A nanobody against a STAS domain protein

A leucine on one strand of the target lies among hydrophobic side chains from the nanobody's framework and CDR2. The target is a STAS domain-containing protein from Desulfovibrionaceae.

Target sequence: MELTRLEQGGKPIYAVAGKCTVEHAATLRQSLLKAVSEQNVLTLDVSGVEEADITFLQLLLATALTLEQNGGSLRRHGTISPAALAAARVSGFARTPKLANFFSDED

Starting nanobody: EVQLVESGGGVVQPGGSLRLSCAASGFIISDHTSYWYRQAAGIERELIASISPKADHLYVKSVKGRFTISRDNSENTMYLQMNSLRAEDTGLYYCATIVREGGSPDGRKHWGQGTLVTVSS

Predicted complex (target, then binder):
């Protein structure tokens, strides 16, 4: 699991890649906390997520809530990988108000 | 069978240019986000660029303005144009894509074998 800061026209986009499962949750949590400290509006690209479970969705929800406490928001760039989409559907977290837009077809 | 094959690596002087190719087979490259990674000796592989199905191009700061990712859908091939090359760009360059296979609900990440770029004075 890795989180990479990319840019599109000078705008930061953070790419999540690899295994976003419970075994890697501590590393993903630390990386997301760092990204939140750097950005009030955090844009994630989840097209590189190879594996995901409910832990991934829990961390996304926690990230969204943390950003909103500071007046910011969580956004998605690009497509959702098959694994991330499957985890979102199984968990039901994609239908929560905080994550509904993140998992919508809107890019 | 899903395959990715990189080519175009070589030895070049600082300030020079190279174009890397990633030829895809077994899937349509324009339907997926594809990535370029590089690996310098003794360092973990790092993501440096990506191109989405909608042709959004993303770069790490260290290559932005010098490298250009592109795709030729008729050739089913992704490219990395590397200009103004520096010694720190030396490394093994890989392309990667996540592709769903065989009716599996999950996609798997596929890697090429890599192509070596050496920038030396």
């Amino acid at each position: 699991m890795e989180l990479t800061r990319l840019e599109q026209g000078g705008k930061p986009i953070y790419a999540v890649a690899g295994k976003c499962t419970v075994e890697h949750a501590a590393t993903l949590r630390q990386s997301l906390l760092k990204a939140v400290s750097e950005q009030n509006v955090l844009t994630l690209d989840v097209s590189g997520v190879e594996e995901a479970d409910i832990t991934f969705l829990q961390l996304l929800l926690a990230t969204a809530l943390t950003l909103e406490q500071n007046g910011g928001s969580l956004r998605r760039h690009g497509t959702i990988s098959p694994a991330a989409l499957a985890a979102a559907r199984v968990s039901g977290f994609a239908r929560t108000p905080k994550l509904a837009n993140f998992f919508s077809d809107e890019d | 069978e899903v395959q990715l094959v990189e080519s175009g690596g070589g030895v070049v002087q600082p300030g020079g240019s190279l174009r890397l190719s990633c030829a895809a087979s077994g899937f349509i490259i324009s339907d997926h986000t594809s990535y370029w990674y590089r690996q310098a000796a003794g360092i973990e592989r790092e993501l440096i660029a990506s191109i989405s199905p909608k042709a959004d191009h993303l770069y790490v700061k260290s290559v932005k303005g010098r490298f250009t990712i592109s795709r030729d859908n008729s050739e089913n091939t992704m490219y990395l144009q590397m200009n103004s090359l520096r010694a720190e760009d030396t490394g093994l360059y890989y392309c990667a894509t996540i592709v769903r296979e065989g009716g599996s609900p999950d996609g798997r990440k596929h890697w090429g074998q890599g192509t070596l770029v050496t920038v030396s004075s």

Residues are numbered sequentially along each chain, not by an antibody convention. That leucine is target Leu6, met by binder Leu47, Leu58 and Val60. The binder's CDR1 lies against target Ser47 and Gly48, while binder Lys64 and Lys109 form salt bridges with target Glu7 and Glu50, respectively. Every structure here is modelled, and every binding outcome is a prediction from it, not a measurement. Each mutant is made from, and compared with, the best design so far, called the incumbent.

1. Q: What does G107R do in CDR3? A: It ranks far worse than the start. Binder Gly107 only grazes target Glu50 and Pro82, and with arginine there the nanobody cannot be placed reliably. The contacts do not show why, but a nearby acid is apparently not enough to make a positive side chain welcome.

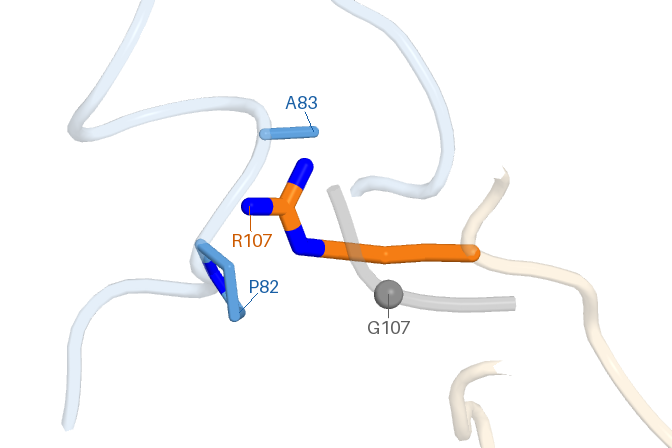
G107R is shown near target Pro82 and Ala83, with the old side chain in gray, the new one in orange and target residues in blue. These views use one predicted model apiece and draw its polar contacts as dashes; the text follows the consensus of the predictions, so the two can differ.

2. Q: How does I98L, also in CDR3, fare? A: Predicted binding is improved, and this mutant becomes the incumbent. Leucine rests on target Gly48 and Glu50, as isoleucine does. Elsewhere, binder Arg100 and Pro105 gain contact with target Pro82, and Pro105 forms a backbone hydrogen bond with target Ala83, while binder Thr33 loses its contact and Tyr35 its hydrogen bonds with target Ser47. Moving the side chain's branch point may let CDR3 settle against the target helix.

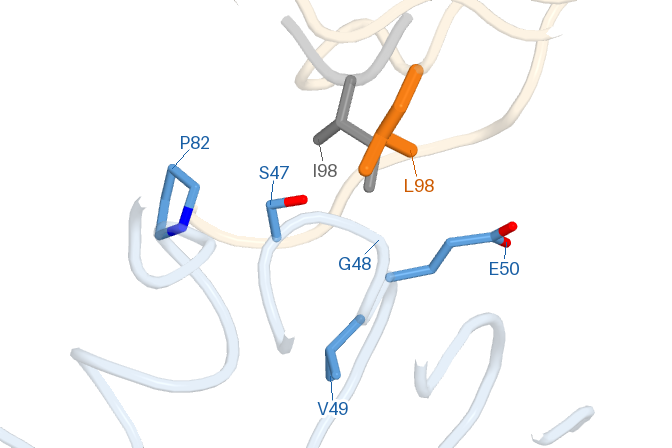
I98L is shown with target Ser47, Gly48, Val49, Glu50 and Pro82.

3. Q: What follows from P105N in the same loop? A: The mutant ranks worse. Asparagine keeps proline's backbone hydrogen bond with target Ala83 and its contact with Ala86, but not the one with Pro82. Binder Asp106 and Gly107 also lose their links to target Glu51 and Glu50, although CDR1 regains contacts around target Ser47. The proline ring probably both supplies a nonpolar surface and shapes the loop.

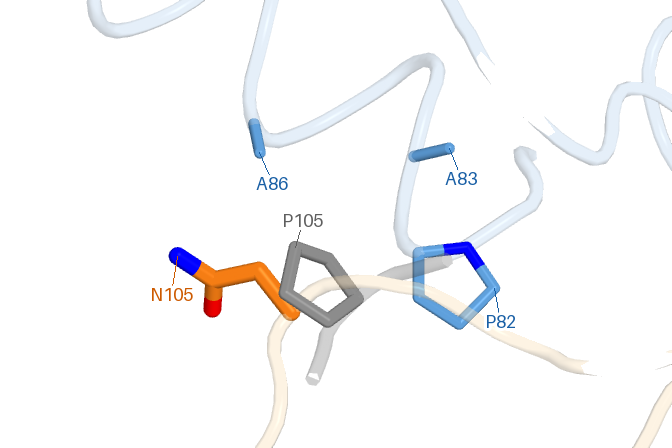
P105N is shown beside target Pro82, Ala83 and Ala86.

4. Q: What about G107H? A: Predicted binding is greatly reduced. In the incumbent, binder Gly107 makes a backbone hydrogen bond with target Glu50. Histidine gives that up and leans on target Pro82, which binder Arg100 and Pro105 no longer reach. Its rigid ring may win that contact by displacing the rest of the loop.

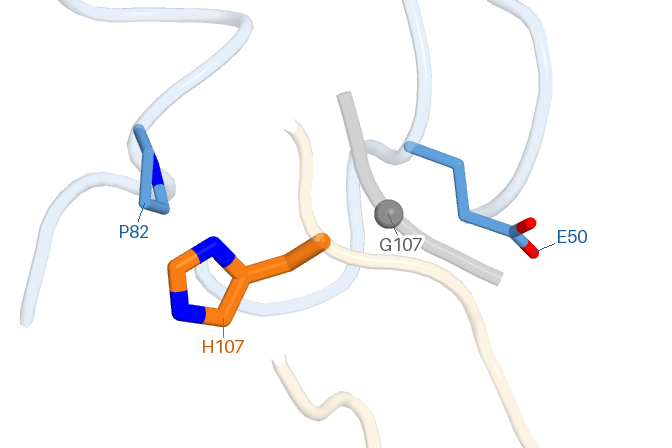
G107H is shown with target Glu50 and Pro82.

5. Q: How does P105G compare? A: It is a far poorer predicted binder. Binder Pro105 sits against target Pro82 and Ala86 and bonds to the Ala83 backbone, whereas the glycine mutant has no dependable binding arrangement. Glycine removes the ring and frees the backbone, so the loop plausibly loses both surface and shape.

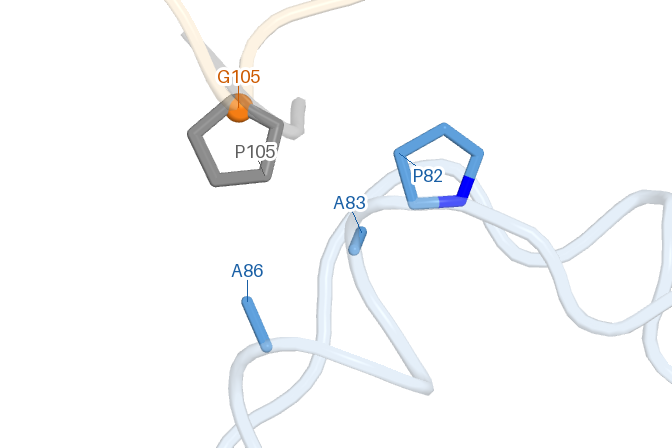
P105G is laid onto the earlier design's pose, beside target Pro82, Ala83 and Ala86.

6. Q: And P105A? A: It ranks worse. Alanine retains the backbone hydrogen bond with target Ala83 but loses proline's contacts with target Pro82 and Ala86. Asparagine also keeps that bond and falls short, which suggests that the ring's fit against the helix matters in its own right.

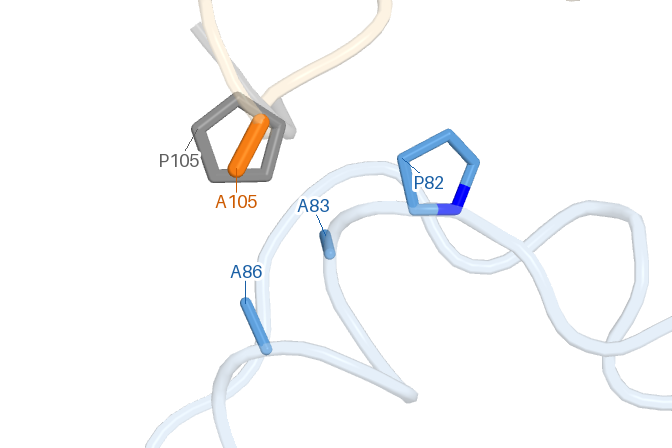
P105A is shown with target Pro82, Ala83 and Ala86.

7. Q: What happens with Y59R in CDR2? A: Predicted binding is sharply reduced. Binder Tyr59 pairs backbone to backbone with target Glu7, and the arginine mutant yields no trustworthy complex. Arginine has the same backbone groups, so that contact alone does not explain the loss.

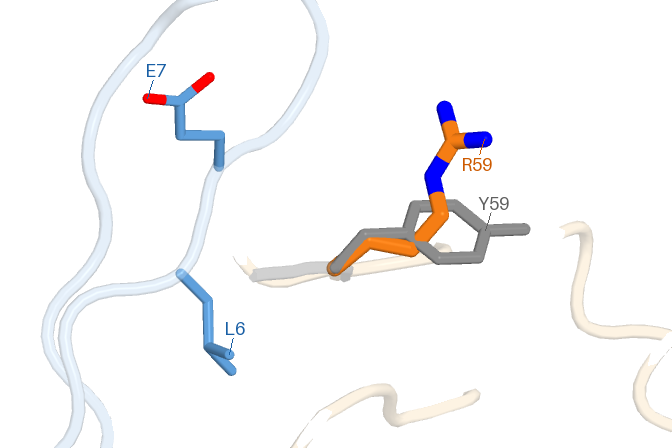
Y59R is shown near target Leu6 and Glu7.

8. Q: Where does Y59N rank? A: Far worse than the incumbent. Again the model cannot settle on a complex, so the backbone bond to target Glu7 cannot be assessed. With both a long charged and a short neutral replacement faring badly, the tyrosine ring may be supporting the stretch of binder that presents this bond.

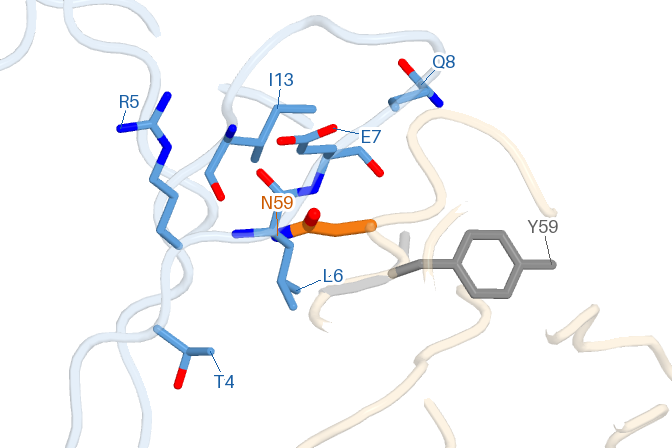
Y59N is laid onto the earlier design's pose, with target Thr4 through Gln8 and Ile13.

9. Q: What does S50M do in CDR2? A: It gives a better predicted binder, and the swap is carried forward with I98L. Binder Ser50 scarcely reaches target Leu6, while methionine lies against it. The longer, nonpolar side chain probably fills out the hydrophobic cluster around that leucine.

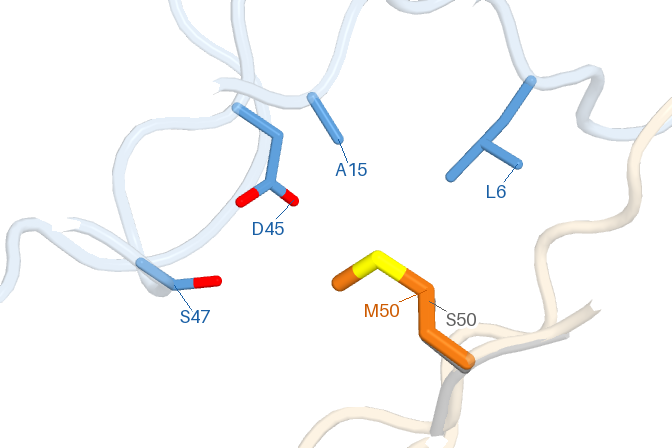
S50M is shown with target Leu6, Ala15, Asp45 and Ser47.

10. Q: How does L58K, also in CDR2, fare? A: It ranks far worse. Binder Leu58 nestles among target Leu6, Gln8, Ile13 and His77, and with lysine no credible placement emerges. A likely cost is burying a charge in a largely nonpolar spot that suits leucine's shape.

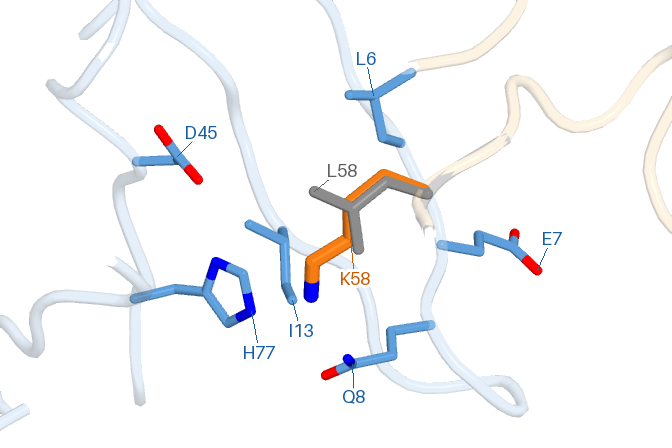
L58K is laid onto the earlier design's pose, among target Leu6, Gln8, Ile13 and His77.

11. Q: What is the effect of D106A in CDR3? A: Predicted binding is reduced. Binder Asp106 touches target Glu51 despite their shared negative charge. Alanine removes the repulsion but also the contact, and only brushes target Glu50 and Ala83. The aspartate's contact, or its influence on loop shape, seems to outweigh the charge penalty.

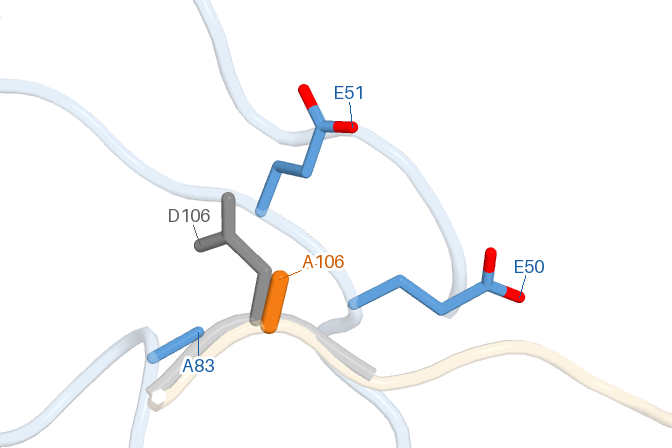
D106A is shown with target Glu50, Glu51 and Ala83.

12. Q: What comes of L98R in CDR3? A: The mutant is a much poorer predicted binder. Binder Leu98 covers target Gly48 and Glu50. Arginine could in principle pair with that glutamate, yet the modelled complex becomes unreliable. The position appears to prefer a compact hydrophobic side chain.

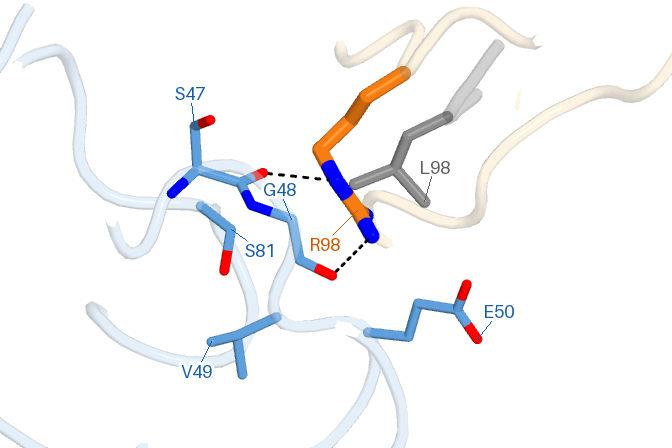
L98R is shown near target Ser47 through Glu50 and Ser81.

13. Q: How does D56L in CDR2 compare? A: It ranks far worse. In the incumbent, binder Asp56 rests against target His77, while the leucine mutant's position on the target is uncertain. A bulkier, nonpolar group may be a poor match for these polar surroundings.

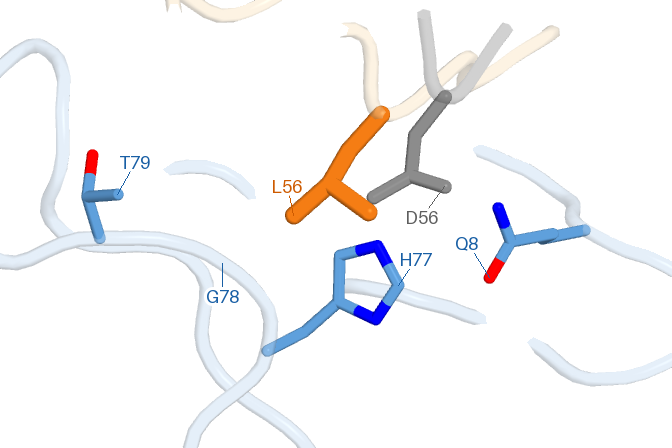
D56L is shown with target Gln8, His77, Gly78 and Thr79.

14. Q: What about L58I? A: Predicted binding is greatly reduced. Leucine's fit among target Leu6, Gln8, Ile13 and His77 gives way to a complex that cannot be modelled with confidence. Isoleucine is similarly hydrophobic but branches next to the backbone, so shape seems to count here as well as polarity.

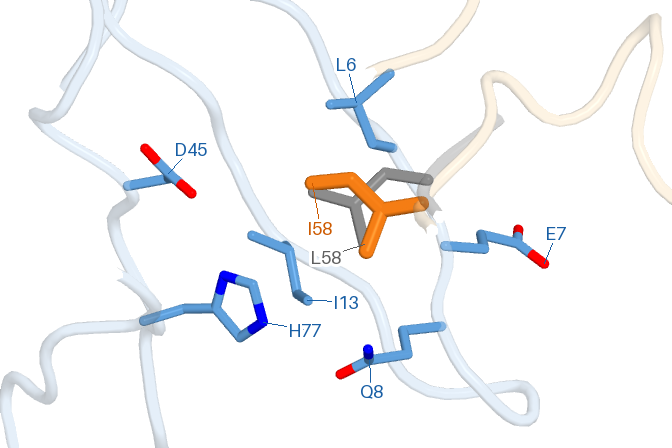
L58I is shown among target Leu6, Gln8, Ile13 and His77.

15. Q: What does Y35L do in CDR1? A: It makes a far poorer predicted binder. Binder Tyr35 has only slight contact with target Ser47 and Gly48 in the incumbent, yet the leucine mutant finds no convincing placement. The contacts do not account for this; the tyrosine may help support the binder's own loops.

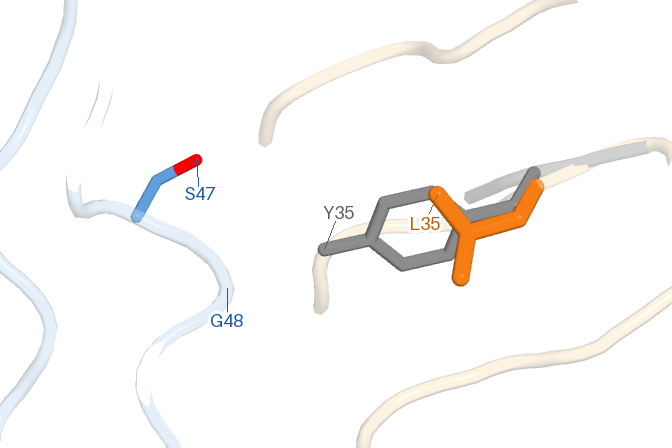
Y35L is shown beside target Ser47 and Gly48.

16. Q: Where does D56S rank? A: Worse than the incumbent. Serine forms hydrogen bonds with target Gln8 and His77, where aspartate simply lies against His77, so added bonds do not ensure a better rank. Serine and leucine both remove a negative charge that may be useful, with the small polar replacement costing less.

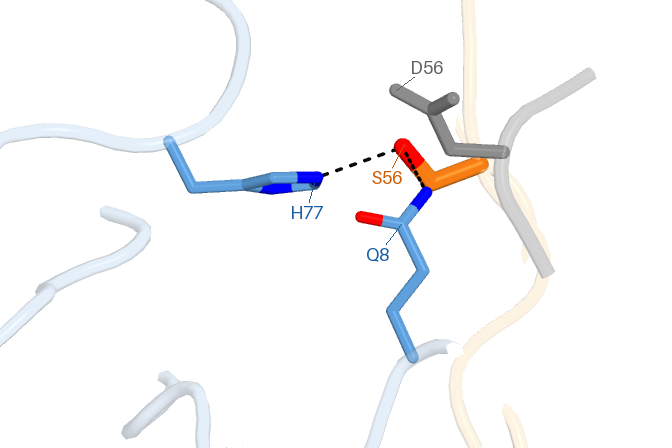
D56S is shown with target Gln8 and His77.

17. Q: What happens with G107M in CDR3? A: It ranks better and becomes the incumbent. Methionine keeps glycine's backbone hydrogen bond with target Glu50 and adds close contact with target Glu50 and Pro82. A flexible, uncharged chain may fit where arginine and histidine do not, though those swaps are made in earlier incumbents.

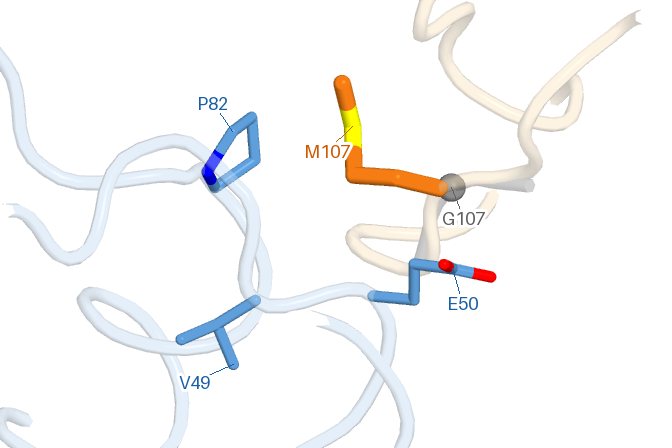
G107M is shown with target Val49, Glu50 and Pro82.

The best design overall carries S50M, I98L and G107M. It ranks far better than the start, and its interface is predicted with confidence.

Final nanobody: EVQLVESGGGVVQPGGSLRLSCAASGFIISDHTSYWYRQAAGIERELIAMISPKADHLYVKSVKGRFTISRDNSENTMYLQMNSLRAEDTGLYYCATLVREGGSPDMRKHWGQGTLVTVSS

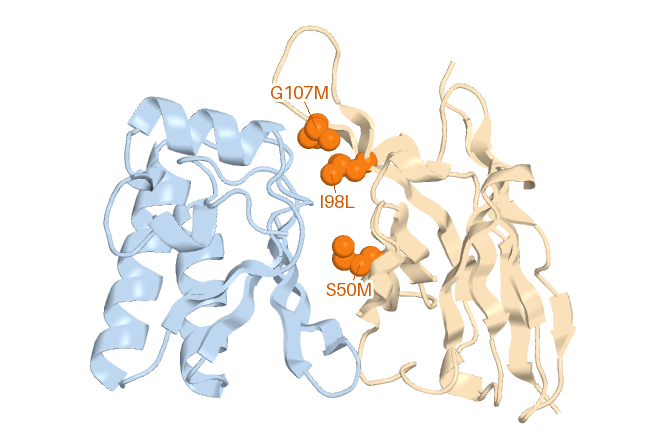
The whole final complex is shown with the target in pale blue, the binder in pale orange and the side chains that differ from the start as orange spheres.

On the target's strands, the predictions favor a hydrophobic cluster around Leu6, built from binder Leu47, Met50, Leu58 and Val60, with leucine specifically at 58. Beside it, they favor binder Tyr59 pairing with the backbone of target Glu7, and binder Asp56 against target His77. Binder Tyr35 is worth keeping despite its light contact.

In the binder's CDR3, they favor Leu98 over target Gly48 and Glu50, Pro105 against the target helix, Asp106 beside target Glu51, and Met107 reaching target Pro82 while holding the backbone bond to Glu50. The salt bridges from binder Lys64 and Lys109 persist, and binder Tyr37 hydrogen bonds to target Glu2, though no mutant tests these.

The predictions disfavor positive charges at binder positions 58, 59, 98 and 107, even near target acids. They also weigh against isoleucine at 58, histidine at 107, and giving up the ring at 35, 59 or 105 or the aspartate at 56 or 106. What they reward is a nonpolar side chain of suitable shape that leaves the backbone-to-backbone hydrogen bonds intact.